# Ranked variants of a minibinder against a Dps protein

The target was a bacterial DNA-binding ferritin-like protein of the Dps family.

Target sequence: MSISTFISKVIGDKTQWRQYKARAKQLPPSYRTALEALERYLTYFGTGGDGTAMYADLVDLFEQSAANQTPIRQIVGEDPVEFIEAFVRNYPKGQWILRERERLTNALARAAEEQAKSV

Starting binder sequence: SLSESERKIIISARLLSVGEKAAEETGNEEVKNNALDQLIAPMFYLLDQAEGGGMEAVDKVFSELERMLLDKIREGLN

A model of the two together, with the target as the first chain:
């Protein structure tokens, strides 16, 4: 990735982060407190994706849960660390090597299938 | 005294310098790029939490992000 490409991602349109923060601020107080605690944990201990998509999905969940009056303990369970770490696994940028291994496996399966068709 | 954009540029340039050194030592440009991408939202969070807009705040935010970058590079090489 070039220097200009990374700086452009950082300096360019940052509306996704500002939209996330505005949405989080609009939550009812108890839901906002819970979301902000998860947000802090993700920042220091999470390994999420390449931008704000993880935070946007998290605020989507909390908005829907607040609208449905779902108790916070039902959202996160008894272990909020287990909850948020399971959530982060849906954003596996730090696991791209495992994805490339899967791509190789699938590509070779496809190639073998094509070879069998021509025999 | 520093603008939001100036703080982001300074931190970004420093992180790129750290990442480029690590990529030279490991030979893995993709792990570096993925790790840098993962720090964009943490940078925004930490800058929002920082008090003041001067170089002391920039240095503190950068120190936290540098540690995270090196950790993510190590994770990506395994």
């Amino acid at each position: 990735m070039s220097i200009s490409t990374f700086i452009s991602k950082v300096i360019g349109d940052k509306t996704q982060w500002r939209q996330y923060k505005a949405r989080a601020k609009q939550l009812p107080p108890s839901y906002r407190t819970a979301l902000e605690a998860l947000e802090r944990y993700l920042t220091y201990f999470g390994t999420g994706g390449d931008g704000t998509a993880m935070y946007a999905d998290l605020v989507d969940l909390f908005e829907q849960s607040a609208a449905n009056q779902t108790p916070i303990r039902q959202i996160v369970g008894e272990d909020p660390v287990e909850f948020i770490e399971a959530f982060v696994r849906n954003y596996p940028k730090g696991q791209w090597i495992l994805r490339e291994r899967e791509r190789l496996t699938n590509a070779l399966a496809r190639a073998a299938e094509e070879q069998a068709k021509s025999v | 005294s520093l603008s939001e954009s100036e703080r982001k540029i300074i931190i970004s340039a420093r992180l790129l310098s750290v990442g480029e050194k690590a990529a030279e030592e490991t030979g893995n440009e993709e792990v570096k790029n993925n790790a840098l991408d993962q720090l964009i939202a943490p940078m925004f969070y930490l800058l929002d939490q920082a008090e003041g807009g001067g170089m002391e705040a920039v240095d503190k935010v950068f120190s936290e992000l540098e540690r995270m970058l090196l950790d993510k590079i190590r994770e990506g090489l395994n």

All structures and binding effects described here were inferred by computation, and none was measured.

(1) Leu16Tyr raised predicted affinity. In the binder's first helix, the leucine had rested against target Ile3 and Phe6. Tyrosine kept those contacts, reached target Ser2 and hydrogen-bonded to the backbone of target Met1 and Ile3. Binder Leu36 also met target Met1, although binder Asn33 lost its hydrogen bond to that residue and binder Asp37 lost a salt bridge to target Lys93. A ring with a polar tip seemed to suit this mix of hydrophobic side chains and accessible backbone. The variant became the working design.

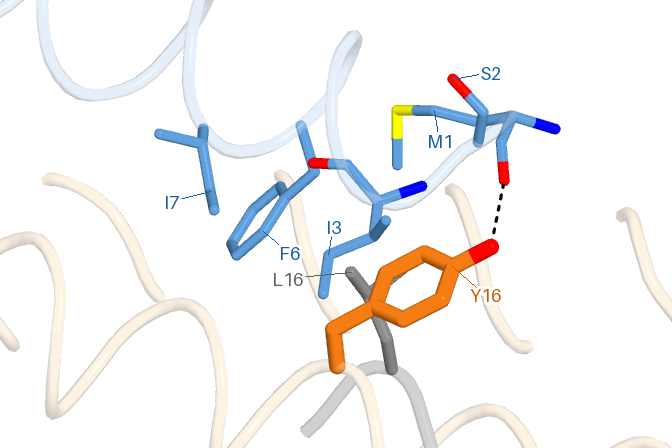
Leu16Tyr, with the old side chain in gray, the new one in orange, and target Met1, Ser2, Ile3, Phe6 and Ile7 in blue. Throughout, dashed lines are the polar contacts of just the one model drawn; a bond that most other predictions lack is treated as absent in the text.

(2) Asn33His/Met68Pro ranked far lower than the working design. Binder Asn33, in helix 2, had lain against target Met1, while Met68, in helix 3, had grazed target Thr43 and Tyr44. The variant could not be placed reliably on the target. Proline tends to disrupt helices, a plausible cause, but the two effects were not separated.

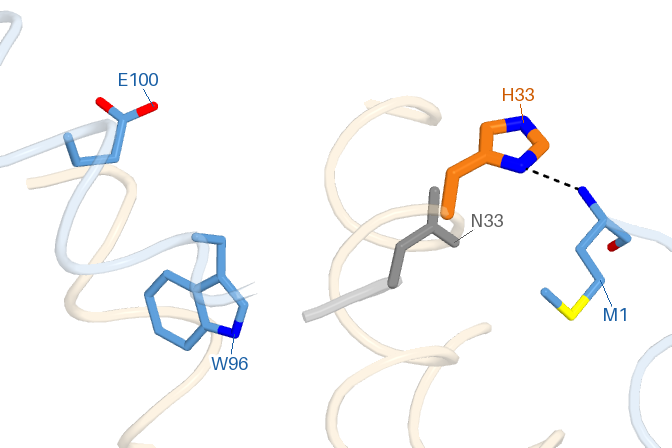
Asn33His with target Met1, Trp96 and Glu100.

(3) Phe44Val/Glu64Lys brought a large predicted loss. Binder Phe44, in helix 2, had sat among target Val10, Asp13, Lys14, Trp17 and Thr52, whereas Glu64, in helix 3, only brushed target Tyr44. No dependable complex emerged. Valine was probably too small to replace the ring, though the charge reversal may also have contributed.

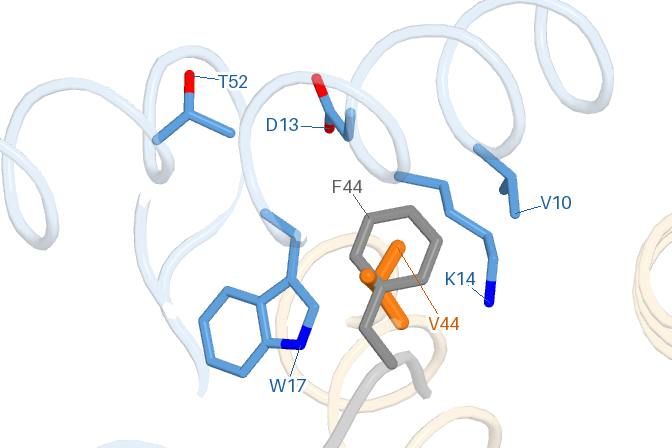
Phe44Val among target Val10, Asp13, Lys14, Trp17 and Thr52.

(4) With Leu36Phe/Tyr45Val, predicted binding was much weaker. From binder helix 2, Leu36 had contacted target Met1 and Phe6, and Tyr45 had spanned target Trp17, Glu39, Arg40 and Thr43. The new arrangement was too uncertain to interpret. Crowding at position 36, loss of the broad tyrosine surface, or both could have been responsible.

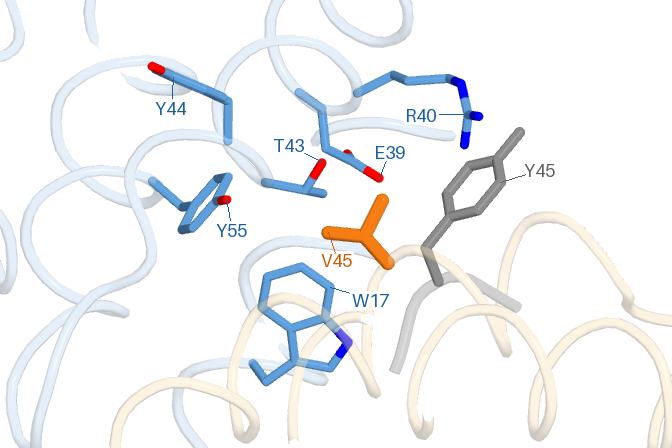
Tyr45Val near target Trp17, Glu39, Arg40 and Thr43.

(5) Phe44Tyr was predicted to be deleterious. The new ring kept most of the old neighbors and hydrogen-bonded to the backbone of target Val10 and Lys14, but lost target Thr52. Binder Glu4 also lost its salt bridge to target Arg18, and binder Ile40 its contact with target Asp13. Accommodating the hydroxyl may have cost more than its hydrogen bonds returned.

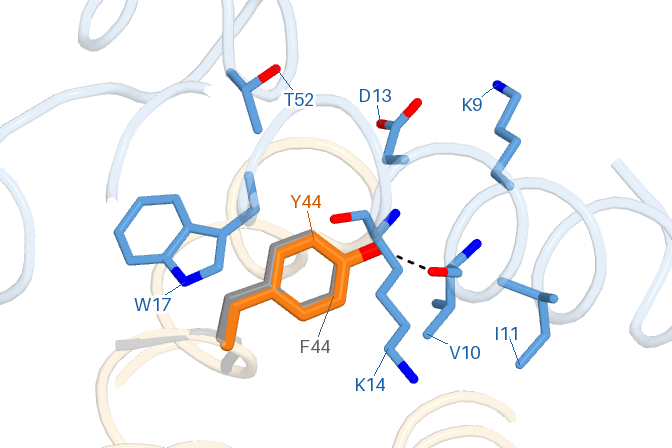
Phe44Tyr with target Val10, Asp13, Lys14, Trp17 and Thr52.

(6) Predicted affinity fell with Glu30Gln/Leu36Glu, both in binder helix 2. Glu30 had lacked a steady partner, and glutamine only skimmed target Trp96, Arg99 and Glu100. Glutamate at position 36 retained target Phe6 but lost Met1. A charge beside these hydrophobic residues was the likelier problem, although it was not tested alone.

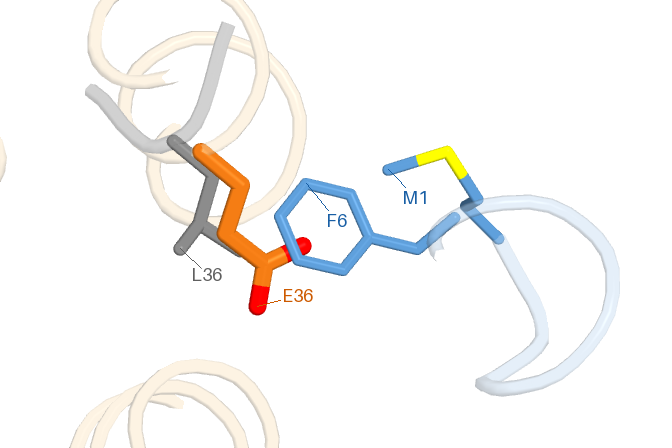
Leu36Glu beside target Met1 and Phe6.

(7) Asn33Lys was predicted to be neutral and was not kept. Lysine leaned on target Met1 as asparagine had, suggesting that this contact tolerated a longer, charged side chain.

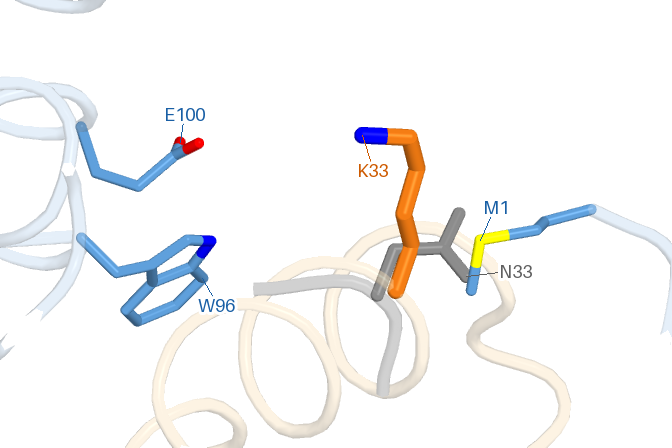
Asn33Lys with target Met1, Trp96 and Glu100.

(8) Asn33Asp/Tyr45Glu ranked far lower. The model gave no trustworthy placement from which to read new contacts. Glutamate removed the binder ring that had covered target Trp17 and could have put a negative charge near target Glu39. That offered a reasonable explanation, without excluding an effect of aspartate near target Met1.

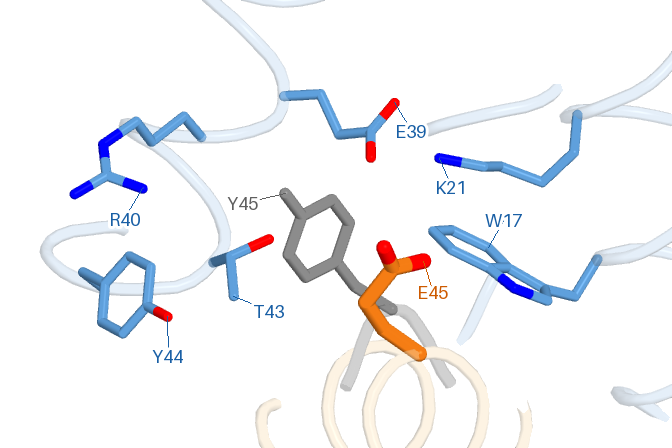
Tyr45Glu near target Trp17, Lys21, Glu39, Arg40 and Thr43.

(9) For Ser12Asn/Phe44Arg, predicted affinity fell sharply. Binder Ser12, in helix 1, had lain against target Phe6, and the variant's binding geometry was unresolved. Asparagine may have crowded that spot, while flexible, charged arginine was probably a poor substitute for phenylalanine beside target Val10 and Trp17.

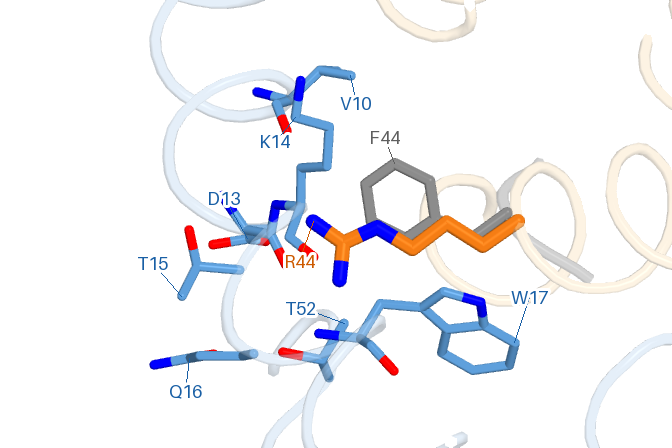
Phe44Arg, laid onto the earlier design's pose, with target Val10, Asp13, Lys14, Trp17 and Thr52.

(10) Met68His produced a predicted loss. Methionine had made glancing contact with target Thr43 and Tyr44, and histidine retained only a light touch on the latter. So small a change did not fully explain the result, though the more polar, less flexible side chain may have fitted poorly.

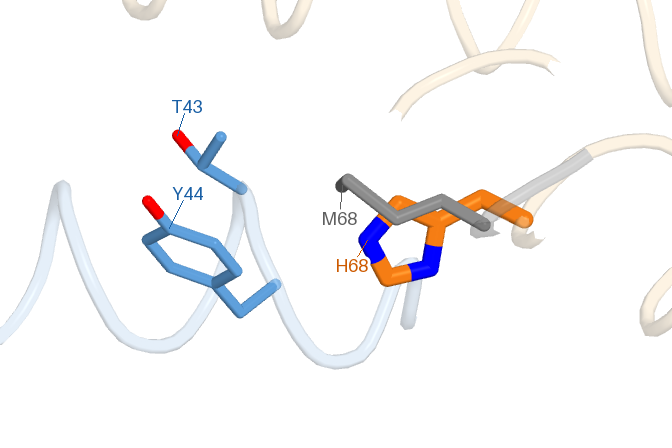
Met68His beside target Thr43 and Tyr44.

(11) Lys8Ile/Met68Ile produced a large predicted gain. In binder helix 1, Ile8 lay against target Lys14 as the lysine had, presumably without the repulsion between like charges. Binder Ile68 settled against target Tyr44, which methionine had only grazed, and binder Glu4 added packing against target Lys14. Either mutation could have supplied most of the gain, and both entered the working design.

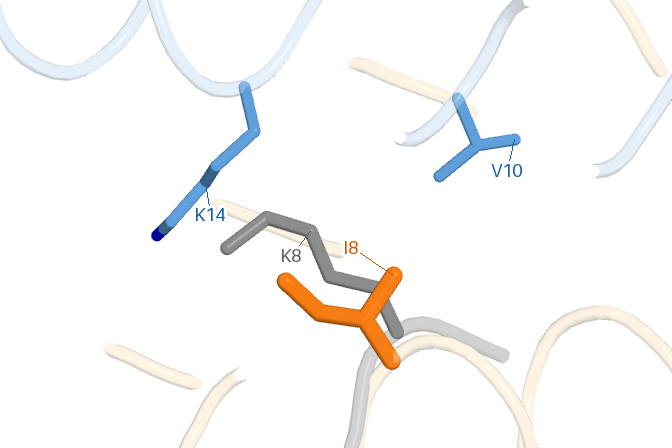
Lys8Ile with target Val10 and Lys14.

(12) Ser12Ala left predicted affinity about unchanged. Alanine kept the contact with target Phe6 and added target Val10, while binder Glu64 lost contact with target Tyr44. Either small side chain appeared acceptable, and the working design retained serine.

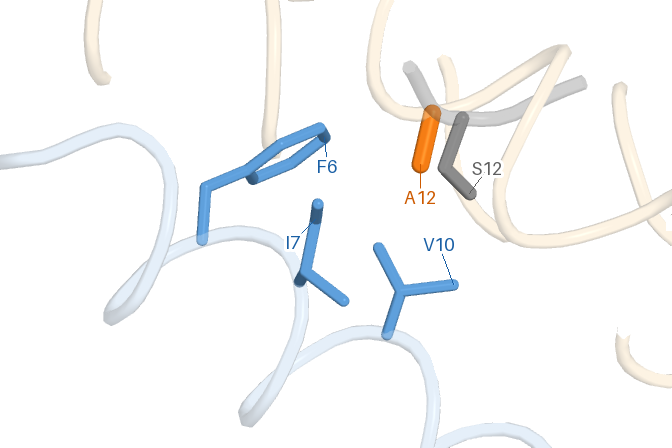
Ser12Ala near target Phe6, Ile7 and Val10.

(13) With Ser5Asp/Ala41Trp, predicted binding was stronger. In binder helix 1, Ser5 had made no lasting contact, whereas aspartate formed a salt bridge with target Lys14. In helix 2, Ala41 had touched target Trp17 and Tyr55. Tryptophan kept these, extended to target Gln16, Tyr20, Gly51 and Thr52, and hydrogen-bonded to target Asp13. Elsewhere, binder Ile8 met target Val10, binder Leu46 met target Thr43, and binder Asp37 paired with target Lys9. Charge pairing and better filling of space may both have helped, and the mutations were carried forward together.

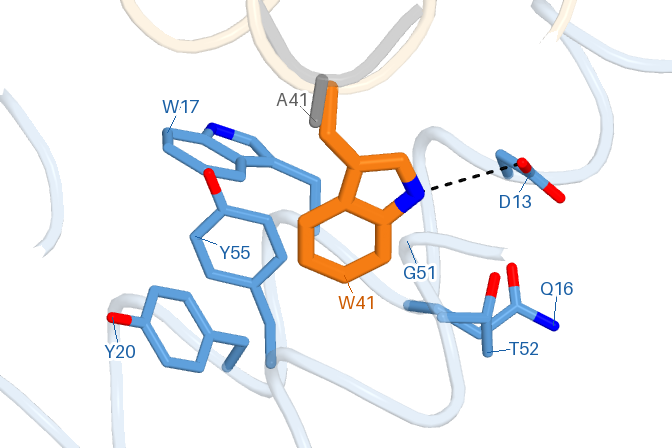
Ala41Trp among target Asp13, Gln16, Trp17, Tyr20, Gly51, Thr52 and Tyr55.

(14) Tyr16His/Asn33Asp ranked about level with the working design and was not adopted. Histidine, another polar ring, reproduced tyrosine's contacts, including the backbone hydrogen bonds to target Met1 and Ile3. Binder Asp33 stayed against target Met1 and added a hydrogen bond to its backbone. Its tolerance here pointed to Tyr45Glu as the main liability in variant 8, although the surrounding sequence differed.

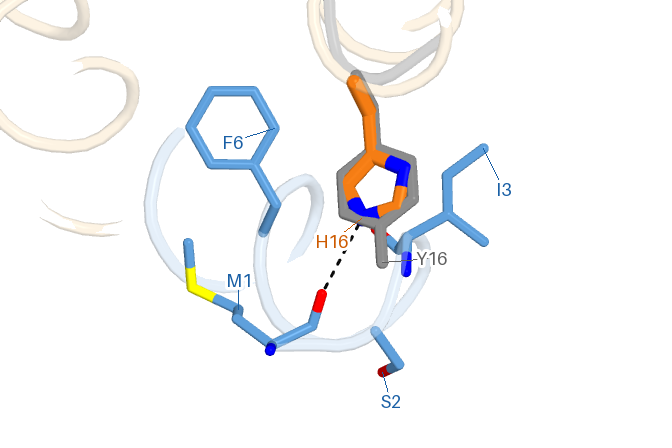
Tyr16His with target Met1, Ser2, Ile3 and Phe6.

(15) Ala13Met/Arg67Ile was predicted to be neutral. In binder helix 1, methionine only skimmed target Ile3 and Ile7, as alanine had. In helix 3, isoleucine gave up arginine's faint contact with target Tyr44. Among other shifts, binder Asp37 traded target Lys9 for Arg99, binder Leu46 gained target Tyr44, and binder Ser12 lost target Phe6. These changes may have offset one another, and neither mutation was kept.

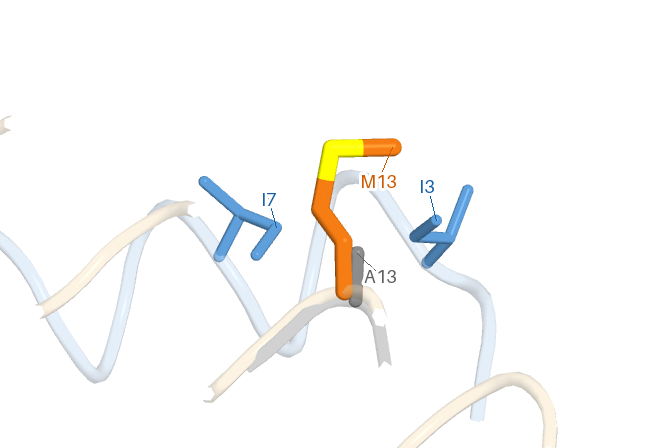
Ala13Met beside target Ile3 and Ile7.

(16) Ala13Met/Glu64Leu gave no clear predicted gain or loss. Binder Met13 again made only marginal contact with target Ile3 and Ile7, while Leu64 sat more closely against target Tyr44 than glutamate had. Binder Trp41 added packing against target Asp13, but binder Ile8 and Ser12 lost target Val10 and Phe6, respectively. The extra hydrophobic surface seemed to bring no net benefit, and the working design stood.

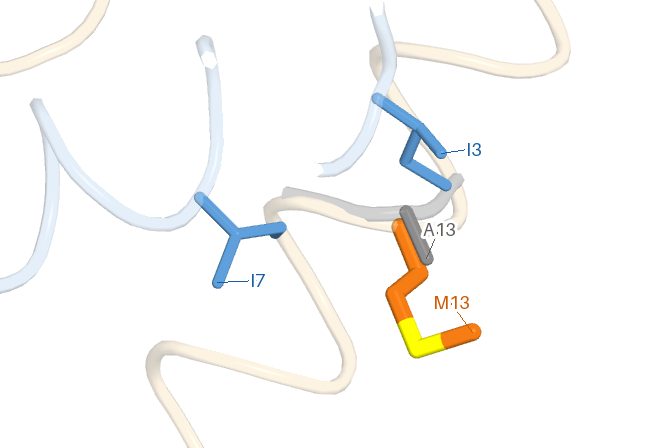
Ala13Met with target Ile3 and Ile7.

The best design overall was variant 13, which carried Ser5Asp/Lys8Ile/Leu16Tyr/Ala41Trp/Met68Ile. It ranked far higher than the start, and its interface was predicted with confidence.

Final binder sequence: SLSEDERIIIISARLYSVGEKAAEETGNEEVKNNALDQLIWPMFYLLDQAEGGGMEAVDKVFSELERILLDKIREGLN

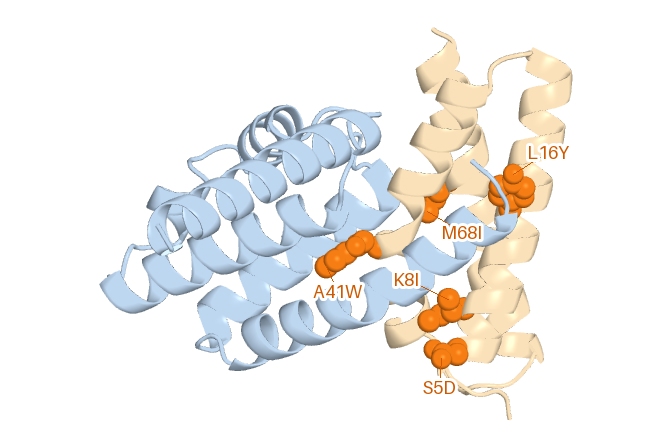
The final complex, with the target in pale blue, the binder in pale orange and side chains that differ from the start as orange spheres.

Against this target, the predictions favored an aromatic core on binder helix 2: Trp41, Phe44 and Tyr45 gathered around target Trp17, with hydrophobic Leu36 and Ile40 covering target Phe6. At binder position 16, they favored a ring able to hydrogen-bond to the target's N-terminal backbone, either tyrosine or histidine. The best design also set acidic residues at positions 4 and 5 and isoleucine at 8 against target Lys14, and isoleucine at 68 against target Tyr44, although the gains at 8 and 68, and at 5 and 41, were seen only in pairs. Binder position 12 accepted serine or alanine, position 33 tolerated lysine or aspartate, and added hydrophobic surface at 13, 64 and 67 offered no evident advantage.

The predictions disfavored tyrosine at binder position 44 and histidine at 68. On the less direct evidence of paired mutations, they also argued against removing the rings at 44 or 45, placing a negative charge at 36, or putting proline into helix 3.